# Fitting a minibinder to a helical face of a TFIIS central domain

A helical surface that mixes exposed hydrophobic groups with acidic and basic side chains poses an awkward chemical problem: a partner has to cover the greasy parts without stranding polar groups away from water. The target here presented such a surface. It was the central domain of the putative transcription elongation factor S-II (TFIIS) from Caenorhabditis elegans, and its partner was a 71-residue minibinder.

Target sequence: TRLKSAQLLLSALRFGDMPQGTLDPEELAVQIEEKLYSVHRDTNKSYSAAVRSRIFNLRDKKNLALRENVLTGVVRAEKFATMTSEEMASAEIREMRDKFTKEAILEHQMSVQQGT

Starting binder sequence: SEAEAAANDPDYREVVAEMPTSEAEELLRLLRGNSGIPPGEPLQFDGWVFAPPEKLPDGRTRLRVYQKKDQ

Here is the predicted structure of the unmutated complex.
């Protein structure tokens, strides 16, 4: 469970090119997993979701900066382990959020105009 | 569920988008991956609550999202 999580995080950290100034990815994987376990206090559903979330975001080719920042220490392992899904979100996910926000504004305006 | 609660909450508004099913599936895959929320559990992002997707007969998918008013 915890060992497998750390191994998967390590694989995700090594998914692409290793930028210059990279910290030790084995140590990073352990540090991330240790903080995740500490925050969630068990290998429960929330722990598992958090591990899957980090693996996904580290492997996301449309979010390369996040992986590079973690590997180089710009985003510390402890911080990465506590980032929300919103904080990690790629440009593609943020574009979707903006699209739905725009539609919500339009529906509100139309509802007010029709209310007489 | 969280989607049912939001649908009945007057502080939330419903936003509906329809798109080709392949686009909807990719978006949902990205959102679930980003959050780590497994299939079958209510998807949430940035305080938004997603209803289960509705596949339409014409190859499109309807996504319903509930967001708190005044955002």
């Amino acid at each position: 469970t915890r060992l497998k999580s750390a191994q998967l995080l390590l694989s995700a950290l090594r998914f692409g090119d290793m930028p210059q100034g990279t910290l030790d990815p084995e140590e990073l994987a352990v540090q991330i997993e240790e903080k995740l376990y500490s925050v969630h206090r068990d290998t429960n559903k929330s722990y598992s979701a958090a591990v899957r979330s980090r693996i996904f975001n580290l492997r996301d080719k449309k979010n390369l900066a996040l992986r590079e920042n973690v590997l180089t220490g710009v985003v510390r392992a402890e911080k990465f382990a506590t980032m929300t899904s919103e904080e990690m979100a790629s440009a593609e996910i943020r574009e979707m959020r903006d699209k739905f926000t725009k539609e919500a504004i339009l529906e509100h305006q139309m509802s007010v105009q029709q209310g007489t | 569920s969280e989607a049912e609660a939001a649908a009945n909450d007057p502080d939330y508004r419903e936003v509906v988008a329809e798109m080709p099913t392949s686009e909807a599936e990719e978006l949902l895959r990205l959102l679930r991956g980003n959050s780590g929320i497994p299939p079958g559990e209510p998807l949430q992002f940035d305080g938004w609550v997603f209803a289960p997707p509705e596949k339409l007969p014409d190859g499109r998918t309807r996504l319903r999202v509930y967001q708190k008013k005044d955002q």

All structures and binding outcomes here were computed, and none was measured. Each round made one or more substitutions in the baseline, the best binder up to that point, and these were carried forward only if the prediction improved.

## Round 1: Glu14Leu

Glu14, on the binder's first strand, only grazed target Glu107. Against the baseline, Glu14Leu was predicted to leave binding about the same. Leucine found no lasting contact, suggesting that this peripheral position contributed little.

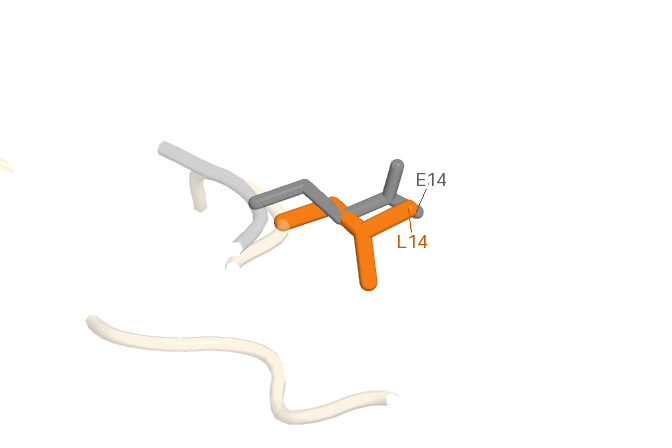
Glu14Leu, with the old side chain gray and the new one orange; target residues, blue in other close-ups, are too distant to be drawn. Throughout, dashed lines are the polar contacts of just the one model drawn; the text follows the consensus of the predictions, so the two can differ.

## Round 2: Trp48Phe

Trp48, on the second strand, lay against target Arg97 and Phe100. With Trp48Phe, the binder's modelled hold was essentially unchanged. The smaller ring lost both contacts, but others appeared and may have compensated, including binder Leu27 against target Phe100.

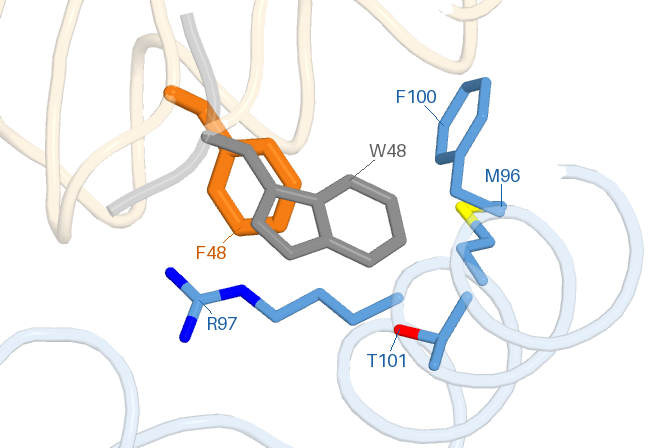
Trp48Phe beside target Met96, Arg97, Phe100 and Thr101.

## Round 3: Gln67Met

Gln67, on the fourth strand, skimmed target Phe100 and Ala104. The computed effect of Gln67Met was favorable, and it entered the baseline. Methionine settled against target Phe100, whose ring probably suited a flexible, nonpolar thioether better than an amide that is costly to desolvate.

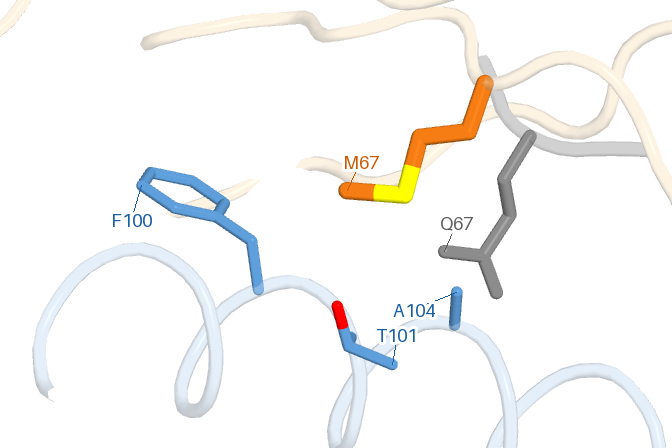
Gln67Met with target Phe100, Thr101 and Ala104.

## Round 4: Val16His

Val16, on the first strand, scarcely reached target Glu103 and Glu107. Val16His was predicted to make the binder neither better nor poorer. Histidine brushed those acids and target Phe100, apparently too lightly to matter.

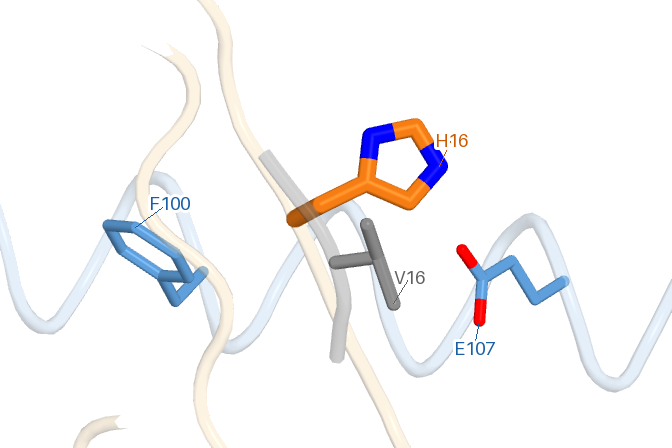
Val16His with target Phe100 and Glu107.

## Round 5: Arg13Leu/Asp46Glu

Arg13, on the first strand, rested on target Ala104. Asp46, in a binder loop, formed a salt bridge with target Arg97 and a hydrogen bond to the backbone of target Glu86. With both substitutions, the predicted hold loosened.

Leu13 kept the packing and Glu46 the salt bridge, but the longer acid lost the backbone bond and sat near the like charge of target Glu86. That was a plausible cost, although neither substitution was tested alone.

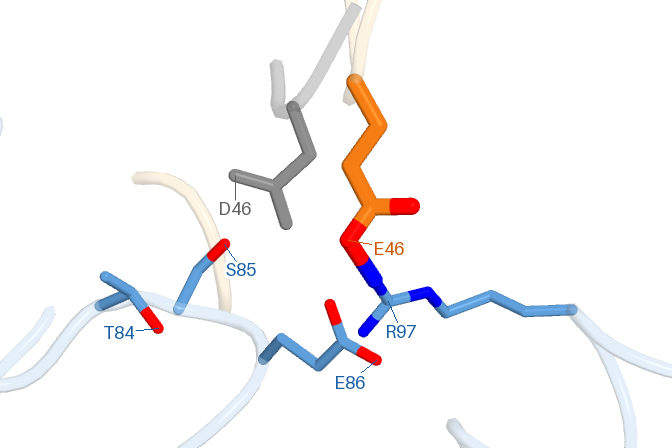
Asp46Glu with target Thr84, Ser85, Glu86 and Arg97.

## Round 6: Trp48Phe

In the baseline now carrying Met67, Trp48 still leaned on target Arg97 and Phe100. Here the computed effect of Trp48Phe was unfavorable. Phenylalanine made only glancing contact with those residues and target Thr101. Since the same substitution had been neutral in round 2, the value of the broad indole seemed to depend on its neighbors.

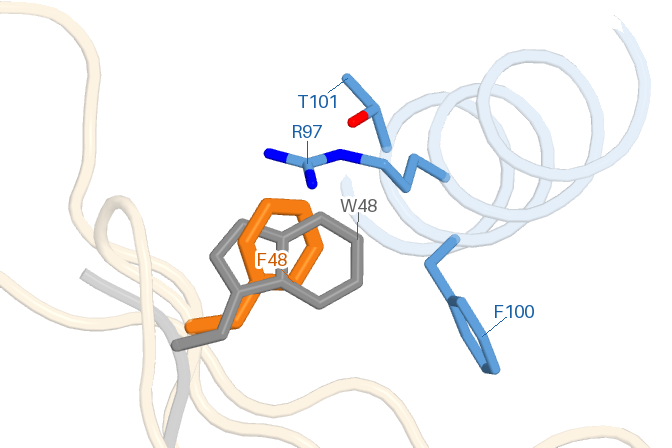
Trp48Phe with target Arg97, Phe100 and Thr101.

## Round 7: Leu27Phe/Trp48Ile

Leu27, on the second helix, touched target Met96 and Phe100, while Trp48 covered target Arg97 and Phe100. Against the baseline, the pair was predicted to leave binding much as it was. Phe27 kept both partners, whereas Ile48 merely grazed target Arg97. Added bulk at one position may have offset its loss at the other.

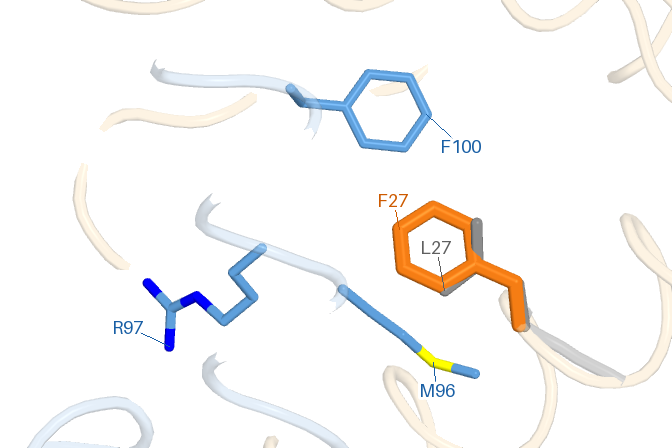
Leu27Phe with target Met96, Arg97 and Phe100.

## Round 8: Asn34Tyr

Asn34, late in the second helix, hydrogen-bonded to target Ser53, Asn57 and Ser85 and lay against target Ile93. With Asn34Tyr, the modelled hold weakened. The binder shifted, and tyrosine reached target Phe56, Asp60 and Glu92, among others, while the bonds to Asn57 disappeared. The ring was probably too large for the polar niche that asparagine had occupied.

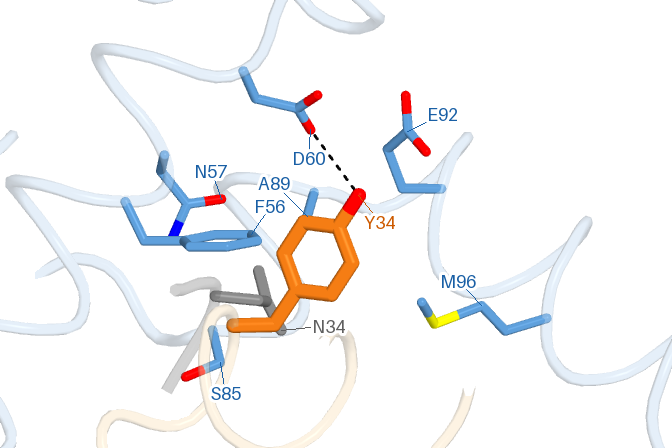
Asn34Tyr among target Phe56, Asn57, Asp60, Ser85, Ala89, Glu92 and Met96.

## Round 9: Ala17Phe/Asn34Glu

Ala17, on the first strand, lightly touched target Phe100, and Asn34 linked target Ser53, Asn57 and Ser85. The predicted effect of the pair was strongly unfavorable. No reliable binding geometry emerged, so there were no contacts to interpret. A buried charge at position 34 or crowding at position 17 could have been responsible.

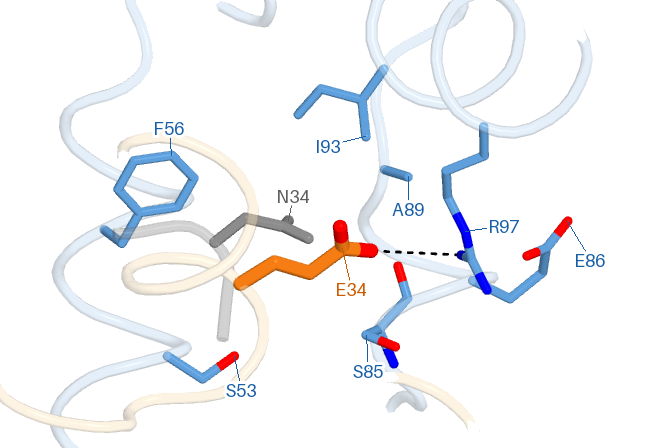
Asn34Glu with target residues including Ser53, Ser85, Ile93 and Arg97.

## Round 10: Leu27Met

Binder Leu27 sat against target Met96 and Phe100. Leu27Met was predicted to make a better binder, which became the baseline. Methionine had the same partners, so the contacts did not explain the gain; perhaps an unbranched chain fitted them with less strain.

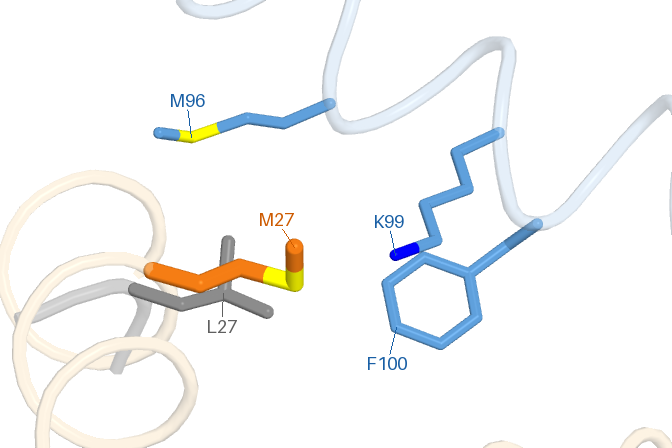
Leu27Met with target Met96, Lys99 and Phe100.

## Round 11: Gly33Tyr

Gly33, on the second helix, just brushed target Arg52, Ser53 and Phe56. With Gly33Tyr, the computed hold loosened sharply. Tyrosine packed against target Phe56, but binder Met27 lost target Met96 and binder Leu30 lost target Glu92. Making room for the ring apparently disturbed the seating of the helix.

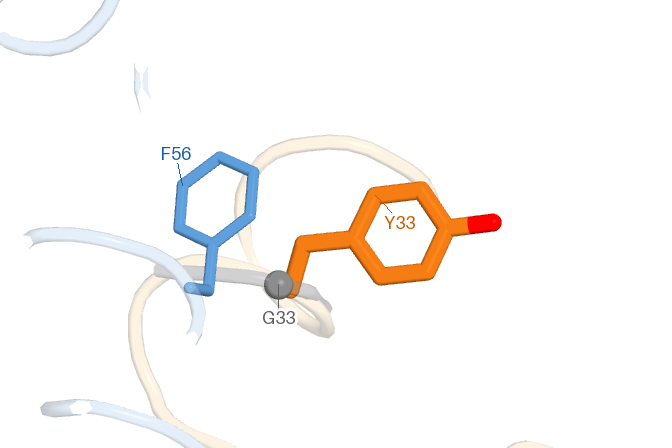
Gly33Tyr beside target Phe56.

## Round 12: Asp46Ala

Binder Asp46 paired with target Arg97 and bonded to the backbone of target Glu86, despite that residue's nearby negative charge. The modelled effect of Asp46Ala was strongly unfavorable. Alanine still contacted Glu86, through packing and a backbone hydrogen bond, but the salt bridge was gone. Its loss probably outweighed any relief from repulsion.

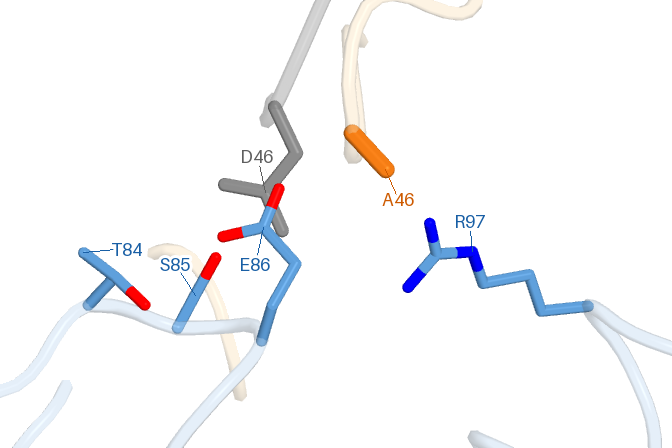
Asp46Ala with target Thr84, Ser85, Glu86 and Arg97.

## Round 13: Gly33Asp

Binder Gly33 lay at the edge of contact with target Arg52, Ser53 and Phe56. Against the baseline, Gly33Asp was predicted to give a far poorer binder, which could not be placed with confidence. With both an aromatic and an acid faring badly, lack of room for a side chain seemed the simplest explanation.

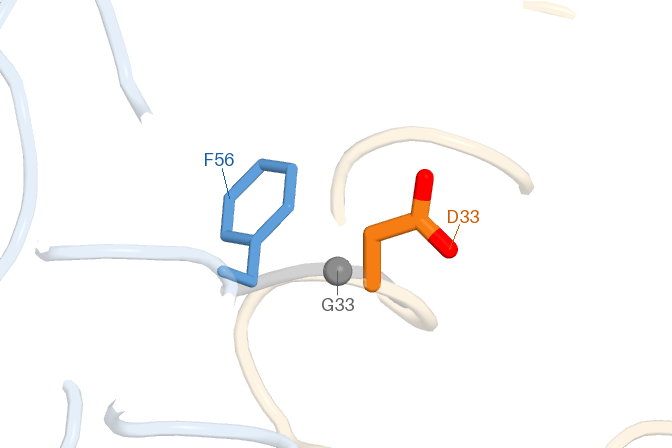
Gly33Asp beside target Phe56.

## Round 14: Glu14Leu/Ser35His

Glu14 grazed target Glu107, and Ser35, at the end of the second helix, skimmed target Ala49, Ser53 and Ser85. With both substitutions, the predicted hold tightened, and both joined the baseline.

Leu14 remained peripheral, while His35 packed against and hydrogen-bonded to target Ser85 and Arg97. Binder Asn34 also gained bonds to those two residues. Histidine looked the likelier contributor, given round 1, but Ser35His was never tested alone.

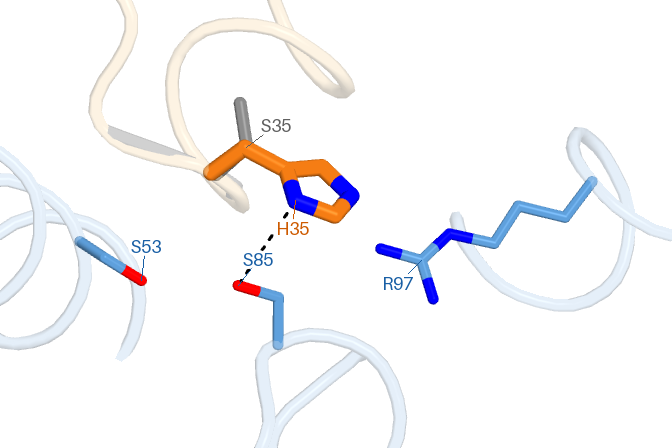
Ser35His with target Ser53, Ser85 and Arg97.

## Round 15: His35Asn/Met67Gln

Binder His35 engaged target Ser85 and Arg97, and binder Met67 rested on target Phe100. The computed effect of replacing both was unfavorable. Asn35 kept only a hydrogen bond to target Ser85, and Gln67 hardly reached the aromatic ring. Round 3 suggested that losing methionine could account for the decline, though the two effects were not separated.

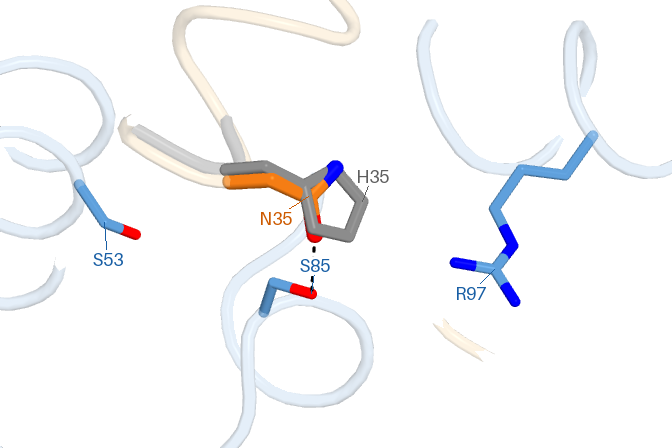
His35Asn with target Ser53, Ser85 and Arg97.

## Round 16: Gly36Trp

Gly36, in the loop after the second helix, hydrogen-bonded through its backbone to target Arg52. Gly36Trp was predicted to leave a much poorer binder, with no dependable pose. The loop may have needed glycine's small size or its unusual backbone freedom to approach the target.

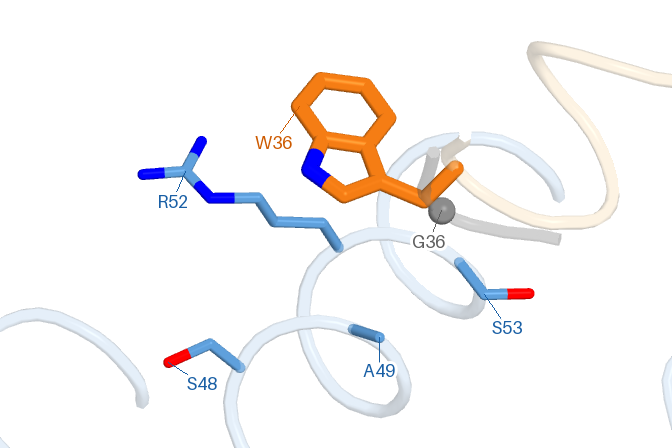
Gly36Trp with target Ser48, Ala49, Arg52 and Ser53.

## Round 17: Val65Ala

Val65, on the fourth strand, pressed against target Phe100. With Val65Ala, the modelled hold slackened. Alanine still touched the ring but presumably covered less of it, and binder Asn34 lost its hydrogen bond to target Arg97.

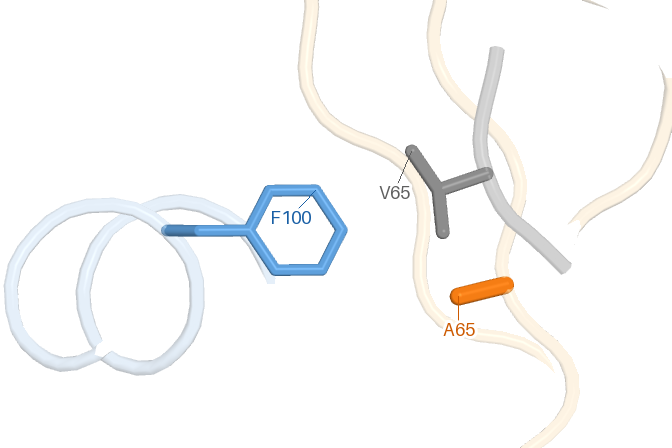
Val65Ala beside target Phe100.

## Round 18: Leu30Ile

Leu30, on the second helix, lay across target Glu92, Ile93 and Met96. The predicted effect of Leu30Ile was neutral, so leucine stayed. Isoleucine lost the glutamate but kept both hydrophobic partners, which were probably the ones that mattered.

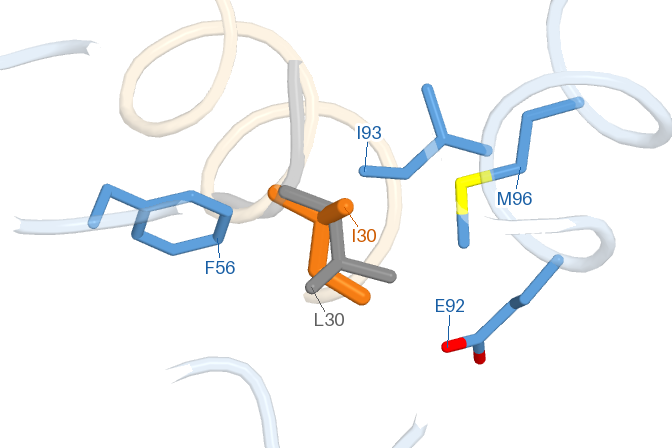
Leu30Ile with target Phe56, Glu92, Ile93 and Met96.

## Round 19: His35Val

Binder His35 made both packing contacts and hydrogen bonds with target Ser85 and Arg97. Against the baseline, His35Val was predicted to leave binding about the same, and histidine was retained. Valine only brushed the target, while binder Asn34 regained a backbone bond to target Asn57. Histidine's hydrogen bonds therefore seemed dispensable, a caution against crediting them with the gain in round 14.

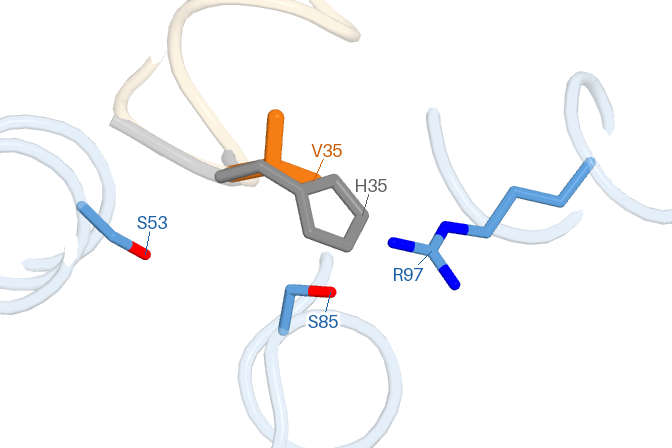
His35Val with target Ser53, Ser85 and Arg97.

## The resulting design

The best design was the baseline set in round 14, carrying Glu14Leu/Leu27Met/Ser35His/Gln67Met. It was predicted to bind far better than the starting sequence, with moderate confidence in the modelled interface.

Final binder sequence: SEAEAAANDPDYRLVVAEMPTSEAEEMLRLLRGNHGIPPGEPLQFDGWVFAPPEKLPDGRTRLRVYMKKDQ

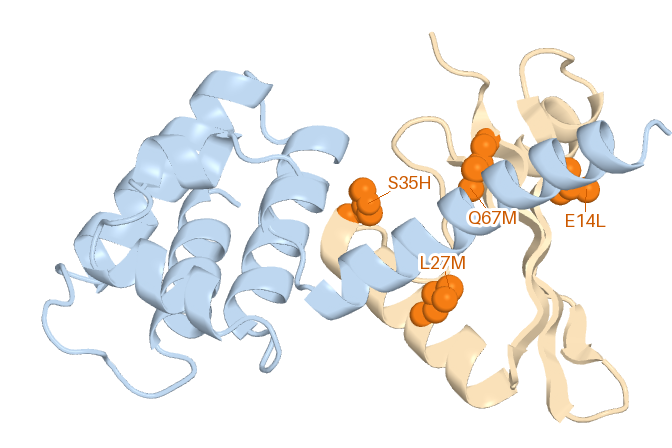
The whole final complex, with the target pale blue, the binder pale orange and the side chains that differ from the start as orange spheres.

## What this target wants from a binder

The predictions favored a nonpolar cradle around target Phe100, built from binder Val15, Ala17, Met27, Trp48, Phe50, Leu63, Val65 and Met67. Methionine was preferred to leucine at position 27 and to glutamine at 67, and valine to alanine at 65. Tryptophan was the safest choice at 48, where smaller residues were tolerated only in some settings. At position 30, either leucine or isoleucine served to cover target Ile93 and Met96.

Beside that patch, the models favored a compact polar fit: binder Asn34 among target Ser53, Asn57, Ser85 and Arg97, with glycines at binder positions 33 and 36. Position 35 accepted histidine or valine. Aspartate was favored at binder position 46, probably for pairing with target Arg97, although that salt bridge was not among the final model's steady contacts.

The predictions argued against adding bulk at binder positions 33, 34 or 36, placing an acid at 33, removing the acid at 46, or thinning the hydrophobic cover over target Phe100.